# Nanobody swaps against a phage tail collar protein

The target is a phage tail collar domain-containing protein from Alphaproteobacteria.

Target sequence: MTNAIIRAAALALALGAFPGAPASAQEDYLGKVITVAANFCPRGTLPADGRLLPIAQYTALFSLLGTQYGGDGRTTFSLPDLAGATASANGRALKHCVVGEGIYPSRS

Starting nanobody, numbered sequentially: QLQLVESGGGLVQAGGSLRLSCTASGSRFIMGWFRQGPGKEREFVAVISDDGSRTYYVDSVKGRFTISRDNAKNTLYLQMNSLKSEDTAVYYCAAINRYSSTVDYWGKGTRVTVSS

Backbone model:
Amino acid sequence: MTNAIIRAAALALALGAFPGAPASAQEDYLGKVITVAANFCPRGTLPADGRLLPIAQYTALFSLLGTQYGGDGRTTFSLPDLAGATASANGRALKHCVVGEGIYPSRS
Amino acid sequence: QLQLVESGGGLVQAGGSLRLSCTASGSRFIMGWFRQGPGKEREFVAVISDDGSRTYYVDSVKGRFTISRDNAKNTLYLQMNSLKSEDTAVYYCAAINRYSSTVDYWGKGTRVTVSS
């Protein structure tokens, strides 16, 4: 009884005091443009290089961007092309990426 | 697992109207309509945000089609007016993940045939 109660109380305190990991991880808004020092875009982001994307694979992003950067608006749309607006550091261009997986933004 | 059930398709004369419905149980998605005509790839028609405040249409249907949703009934609609023969297709309801942008669930489709 005593050893089992002590072990159960310790487990209950550990489980009950911390209901789960906080959701404090950095979450970006879908369609946000980020600038990174790496020579590649992180998972969940896409290079801002004017590429065509299939609407069926990026429908939520398409609902935000439309065809303002190109595409036919039926099966494809384009990302912005920011290669010419790239910030430079030590003779190397930084990379711009569009968030392709993220929080769907609301208008006020 | 979400199941999407479309209805309202059929045969209609050019210039006529149809209203498509799609029921989706117990979820909040960005919702859309796609269509696939004979010998063509599936193409975008319209999309509506999860709260209904934003819509976007393919240019060929602007002014003729209206997407709407009733979140209390978990139902998506497509009102199709002034139908043309080029609107002949199988119409698919789509539930779009608002975080990943991908279509998570497709409906089985409902056939629309516009006769001239």

All structures, and all effects of swaps on binding, are computed rather than measured.

## 1. I96F+Y99Q

What happens when binder position 96 gains a ring and 99 loses one?

Prediction: I96F+Y99Q is expected to reduce affinity sharply. Originally, I96 rests against target T59 and A60, while Y99 contacts target G102 and I103 and shares a backbone hydrogen bond with G102. The mutant cannot be placed reliably, and neither swap can be singled out.

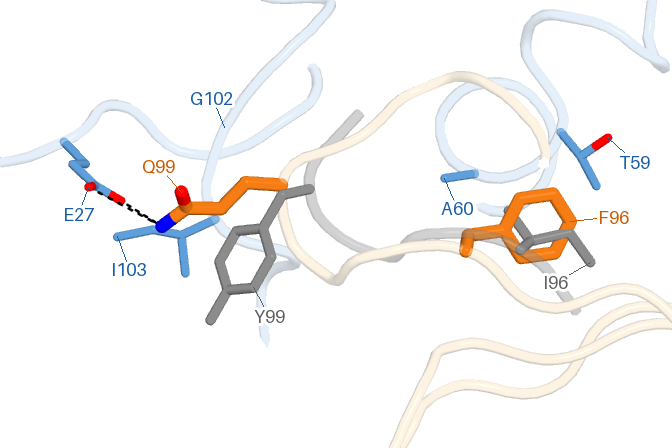
I96F+Y99Q near target T59, A60, G102 and I103, with old side chains gray, new ones orange and target residues blue. Throughout, dashed lines are the polar contacts of just the one model drawn; some don't hold up in repeat predictions, and the text doesn't count them.

## 2. R98K

Does it matter which positive residue occupies binder position 98?

Prediction: R98K is predicted to boost binding and becomes the current lead. Both residues lie against target Y104, but binder Y99 now also reaches target E27. The slimmer lysine may let the loop settle better.

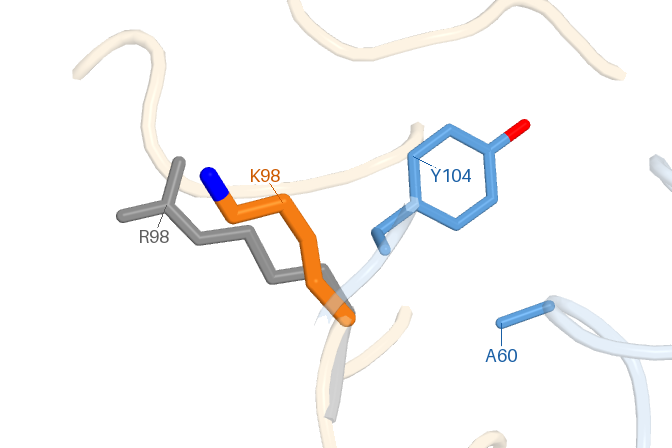
R98K beside target A60 and Y104.

## 3. V47I+Y99E

What about a larger branched residue at binder position 47 and an acid at 99?

Prediction: V47I+Y99E has lower predicted affinity than the current lead. I47 keeps target S63 and adds T59. E99 retains the backbone bond to target G102 but loses tyrosine's packing against E27, E101 and G102. Those two target glutamates may repel it, though the swaps are not separated.

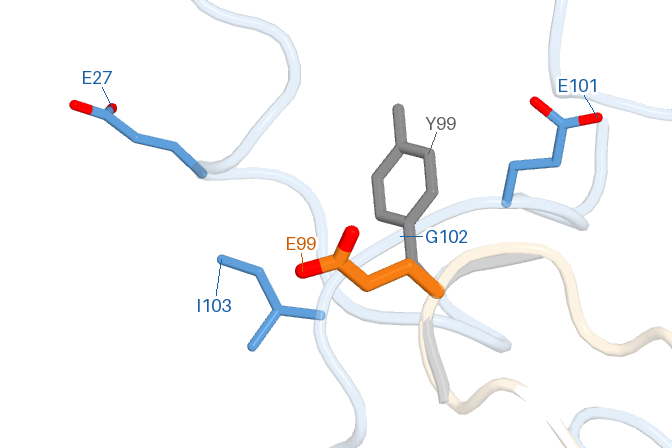
Y99E among target E27, E101, G102 and I103.

## 4. T102R

What does a long, charged side chain do at binder position 102?

Prediction: T102R leaves predicted affinity about the same and is not kept. Threonine and arginine alike only graze target A56 and Q57.

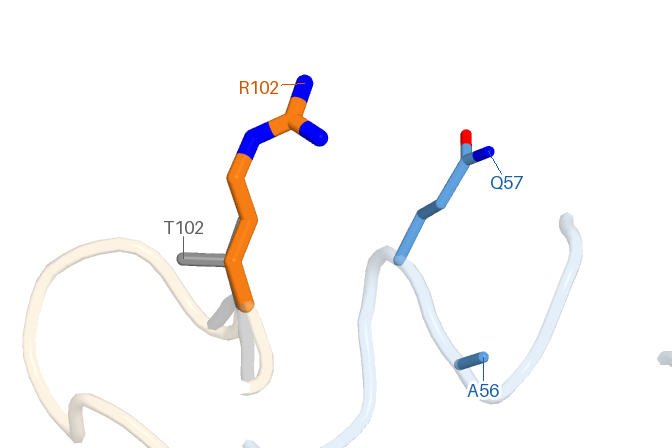
T102R beside target A56 and Q57.

## 5. K98G+S101D

How does the binder loop respond to a glycine and an aspartate?

Prediction: K98G+S101D is predicted to bind far more weakly. In the current lead, K98 meets target Y104, while S101 nestles against target Y58 and A60 and hydrogen-bonds to the backbone of T59, A60 and L61. No dependable binding arrangement emerges for the mutant. Glycine may loosen the loop, and aspartate may fit serine's site poorly.

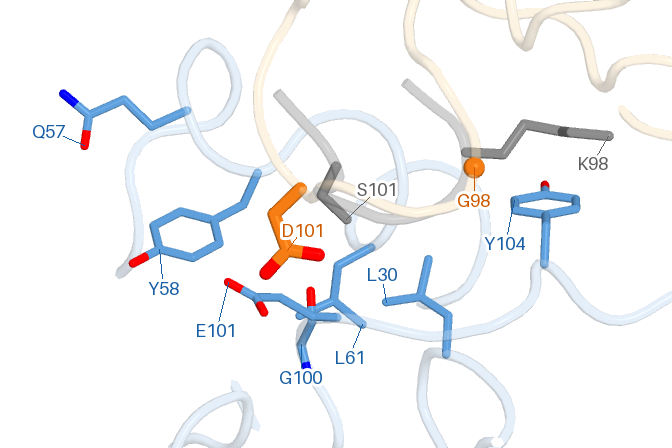
K98G+S101D with target Y58, L61, E101 and Y104.

## 6. R54L+Y99R

Suppose the binder loses one arginine and gains another elsewhere?

Prediction: R54L+Y99R is expected to enhance affinity, and both swaps join R98K in the current lead. R54 hydrogen-bonds to the backbone of target S63 but sits near positive target R107; L54 simply rests against S63. R99 trades tyrosine's packing for a salt bridge with target E27, keeping the backbone bond to G102. Better charge matching at either site could explain the gain.

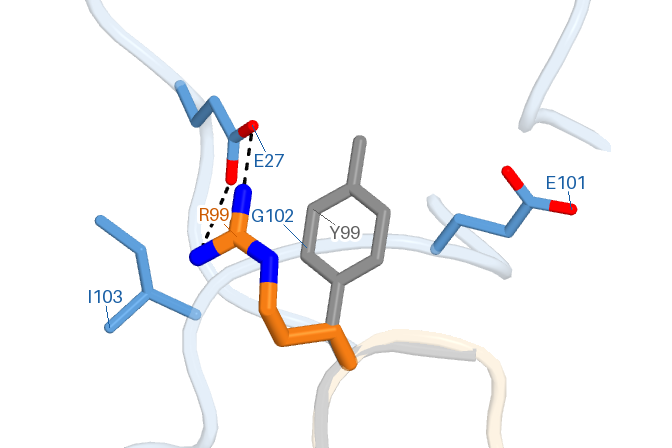
Y99R among target E27, E101, G102 and I103.

## 7. R99Y+S101A

What if tyrosine returns while binder S101 loses its hydroxyl?

Prediction: R99Y+S101A is predicted to diminish binding greatly. The mutant has no trustworthy placement. Tyrosine cannot form R99's salt bridge with target E27, and alanine cannot make a side-chain hydrogen bond beside target L61. Earlier leads accommodate Y99, so suspicion falls on S101A, without proof.

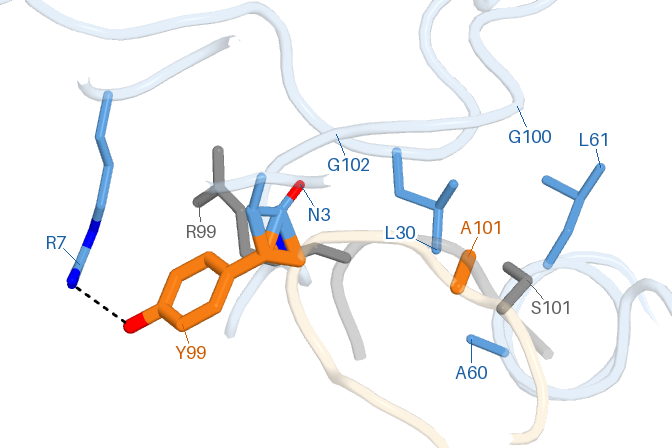
R99Y+S101A with target A60, L61, G100 and G102.

## 8. S101R

What does arginine do in place of binder S101?

Prediction: With S101R, predicted affinity is far lower. Serine fits against target Y58 and A60 and bonds to the neighboring backbone, whereas the arginine mutant finds no reliable fit. This single swap suggests a site with little spare room.

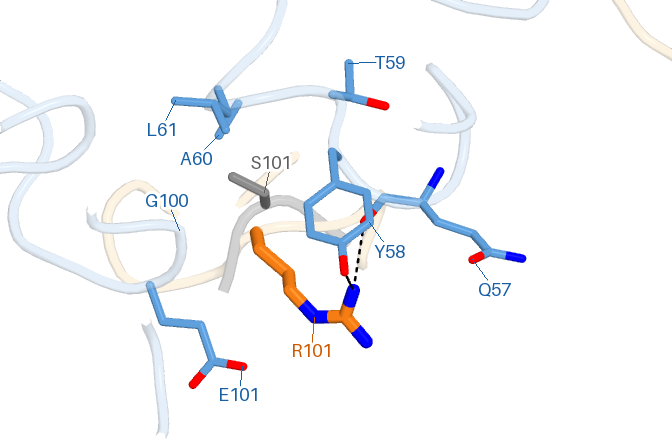
S101R beside target Y58, T59, A60 and L61.

## 9. L54F+S100G

How do a ring at binder position 54 and a glycine at 100 fare?

Prediction: L54F+S100G is expected to reduce affinity substantially. F54 keeps target S63 and adds R107, while position 100 only skims the target before and after. Binder S101 gains a bond to the backbone of target G100, and binder T102 meets target Q57. These contacts do not explain the loss.

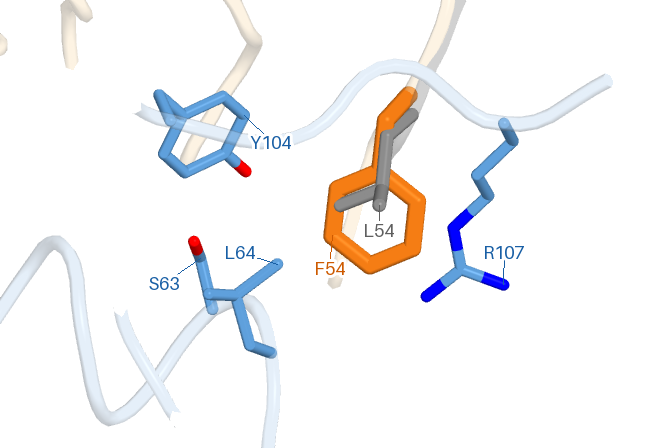
L54F near target S63, L64, Y104 and R107.

## 10. L54Y

And tyrosine alone at binder position 54?

Prediction: L54Y is predicted to bind more weakly. Like phenylalanine, tyrosine touches target R107 as well as leucine's partner S63. A ring may suit this spot less well, although the contacts show no clear reason.

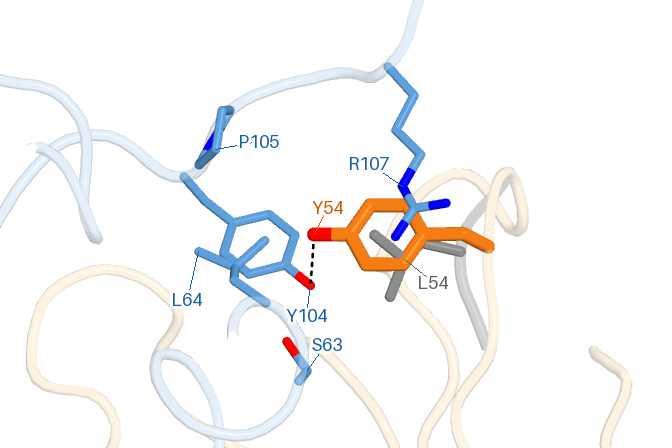
L54Y near target S63, Y104 and R107.

## 11. N97R

What follows when binder N97 becomes arginine?

Prediction: N97R is predicted to diminish binding severely. Asparagine only brushes target A60, and arginine finds no lasting partner. Yet binder I30 and I96 both lose target A60, and binder L54 moves from target S63 to Y104. Although binder T102 gains target A56 and Q57, the pattern suggests that N97 helps position the residues that do make contact.

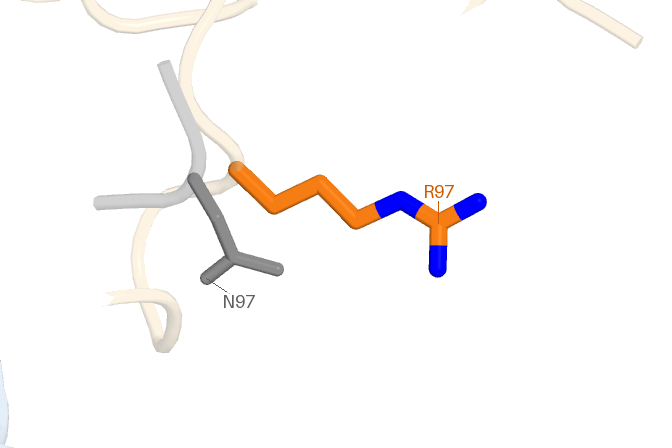
N97R, with no target residue near enough to draw.

## 12. L54R+K98P

What if binder position 54 reverts to arginine and 98 becomes proline?

Prediction: Predicted affinity is lower for L54R+K98P. R54 regains its bond to the backbone of target S63, along with its closeness to positive R107. P98 still meets target Y104, as lysine does. Charge repulsion, a constrained loop or both could be responsible.

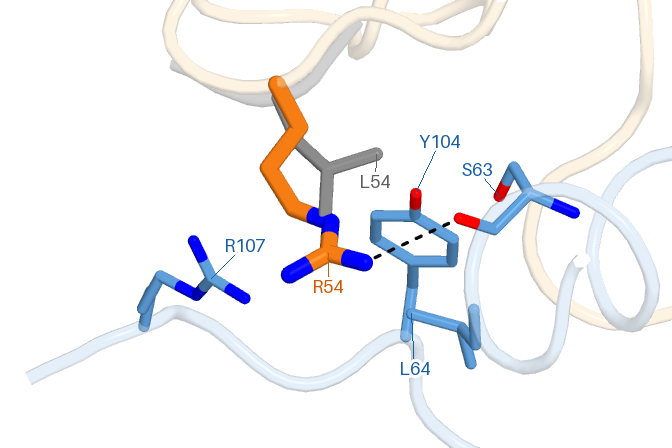
L54R near target S63, L64, Y104 and R107.

## 13. V47I+S100N

How do modestly larger residues at binder positions 47 and 100 compare?

Prediction: V47I+S100N is expected to reduce affinity. I47 again adds target T59 to S63, and N100 presses against target E101, which serine hardly reaches. The added contacts leave the decline unexplained.

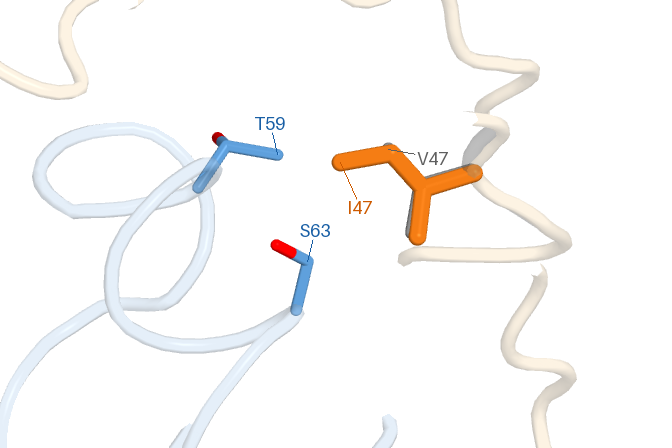
V47I beside target T59 and S63.

## 14. I30L+T102R

What happens when the binder's T102R swap is paired with I30L?

Prediction: I30L+T102R is predicted to bind more tightly and becomes the current lead. L30 keeps isoleucine's partners, target A60 and Y104. R102 now lies against target Q57, and binder V103 gains a backbone hydrogen bond with target A56. T102R alone is neutral in an earlier lead, so the benefit may come from leucine's shape or from the combination.

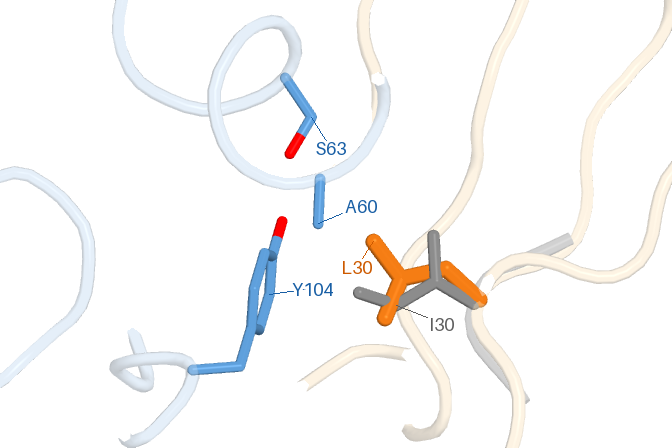
I30L near target A60, S63 and Y104.

## 15. S53E+V103Y

What do an acid at binder position 53 and a ring at 103 bring?

Prediction: S53E+V103Y has much lower predicted affinity. E53 loses serine's faint contact with target R107. Y103 touches and hydrogen-bonds to target T59, in place of valine's backbone bond with A56. The binder shifts: despite new contacts elsewhere, its F34 leaves target I55 and A56, and its E41 leaves target T75. The bulky tyrosine may drive this movement.

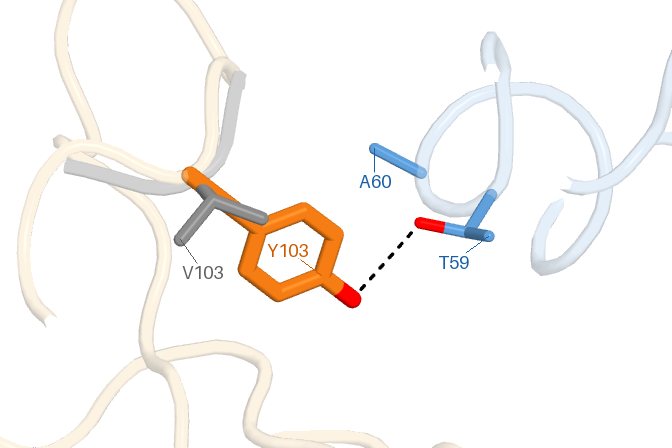
V103Y beside target T59 and A60, with the old binder overlaid on the new pose.

## 16. G52A+V103I

Does one extra carbon at each of two binder positions matter?

Prediction: G52A+V103I is expected to leave affinity essentially unchanged, so the current lead stays. Position 52 has no stable target partner either way. I103 trades the backbone bond with target A56 for packing, while binder L54 loses target R107 and binder S101 loses its backbone bond to target A60, at no evident net cost.

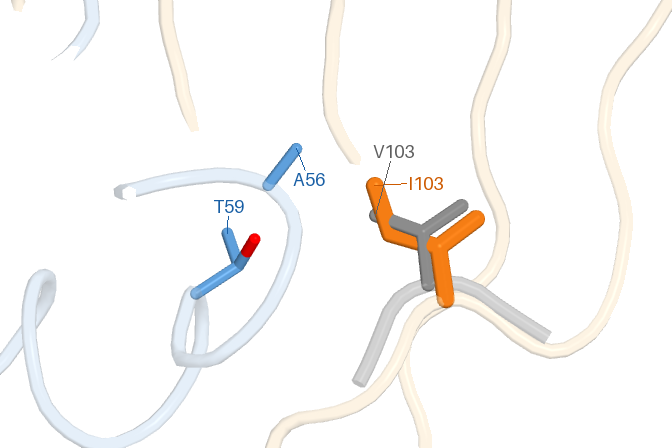
V103I beside target A56 and T59.

## 17. R102K

How does lysine compare with arginine at binder position 102?

Prediction: R102K is predicted to bind about as tightly and is not adopted. Arginine's contact with target Q57 fades to a light touch on A56 and Q57, suggesting that it contributes little.

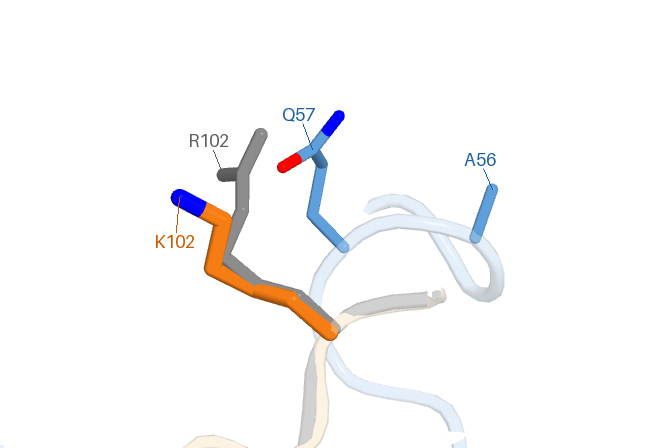
R102K beside target A56 and Q57.

## What this target wants

The best design carries I30L+R54L+R98K+Y99R+T102R and is predicted to bind far more tightly than the starting nanobody, with a confidently modelled interface.

Final sequence: QLQLVESGGGLVQAGGSLRLSCTASGSRFLMGWFRQGPGKEREFVAVISDDGSLTYYVDSVKGRFTISRDNAKNTLYLQMNSLKSEDTAVYYCAAINKRSSRVDYWGKGTRVTVSS

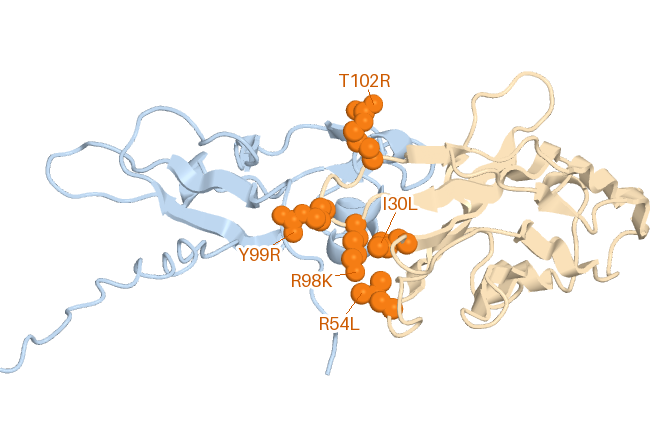
The final complex, with the target pale blue, the binder pale orange and side chains changed from the start as orange spheres.

The predictions favor serine at binder position 101, bonded to the backbone of target T59 through L61; every mutant replacing it fares far worse. Nearby they favor lysine at 98 against target Y104, arginine at 99 facing target E27, and asparagine at 97. Aliphatic binder residues suit the neighboring surface: L30 and I96 against target A60, and V47 and L54 against target S63. Support for L30, V47, I96 and R99 comes only from paired swaps.

Binder F34, F44 and Y56 supply aromatic packing, and binder E43 forms a salt bridge with target R74, though none is varied. Binder position 102 tolerates threonine, arginine or lysine, and 103 valine or isoleucine.

The predictions disfavor rings at binder position 54 and arginine at 97 or 101. Paired swaps also caution against an acid at 99, tyrosine at 103, arginine at 54, glycine or proline at 98, and replacing S100. Extra contacts alone do not ensure higher predicted affinity.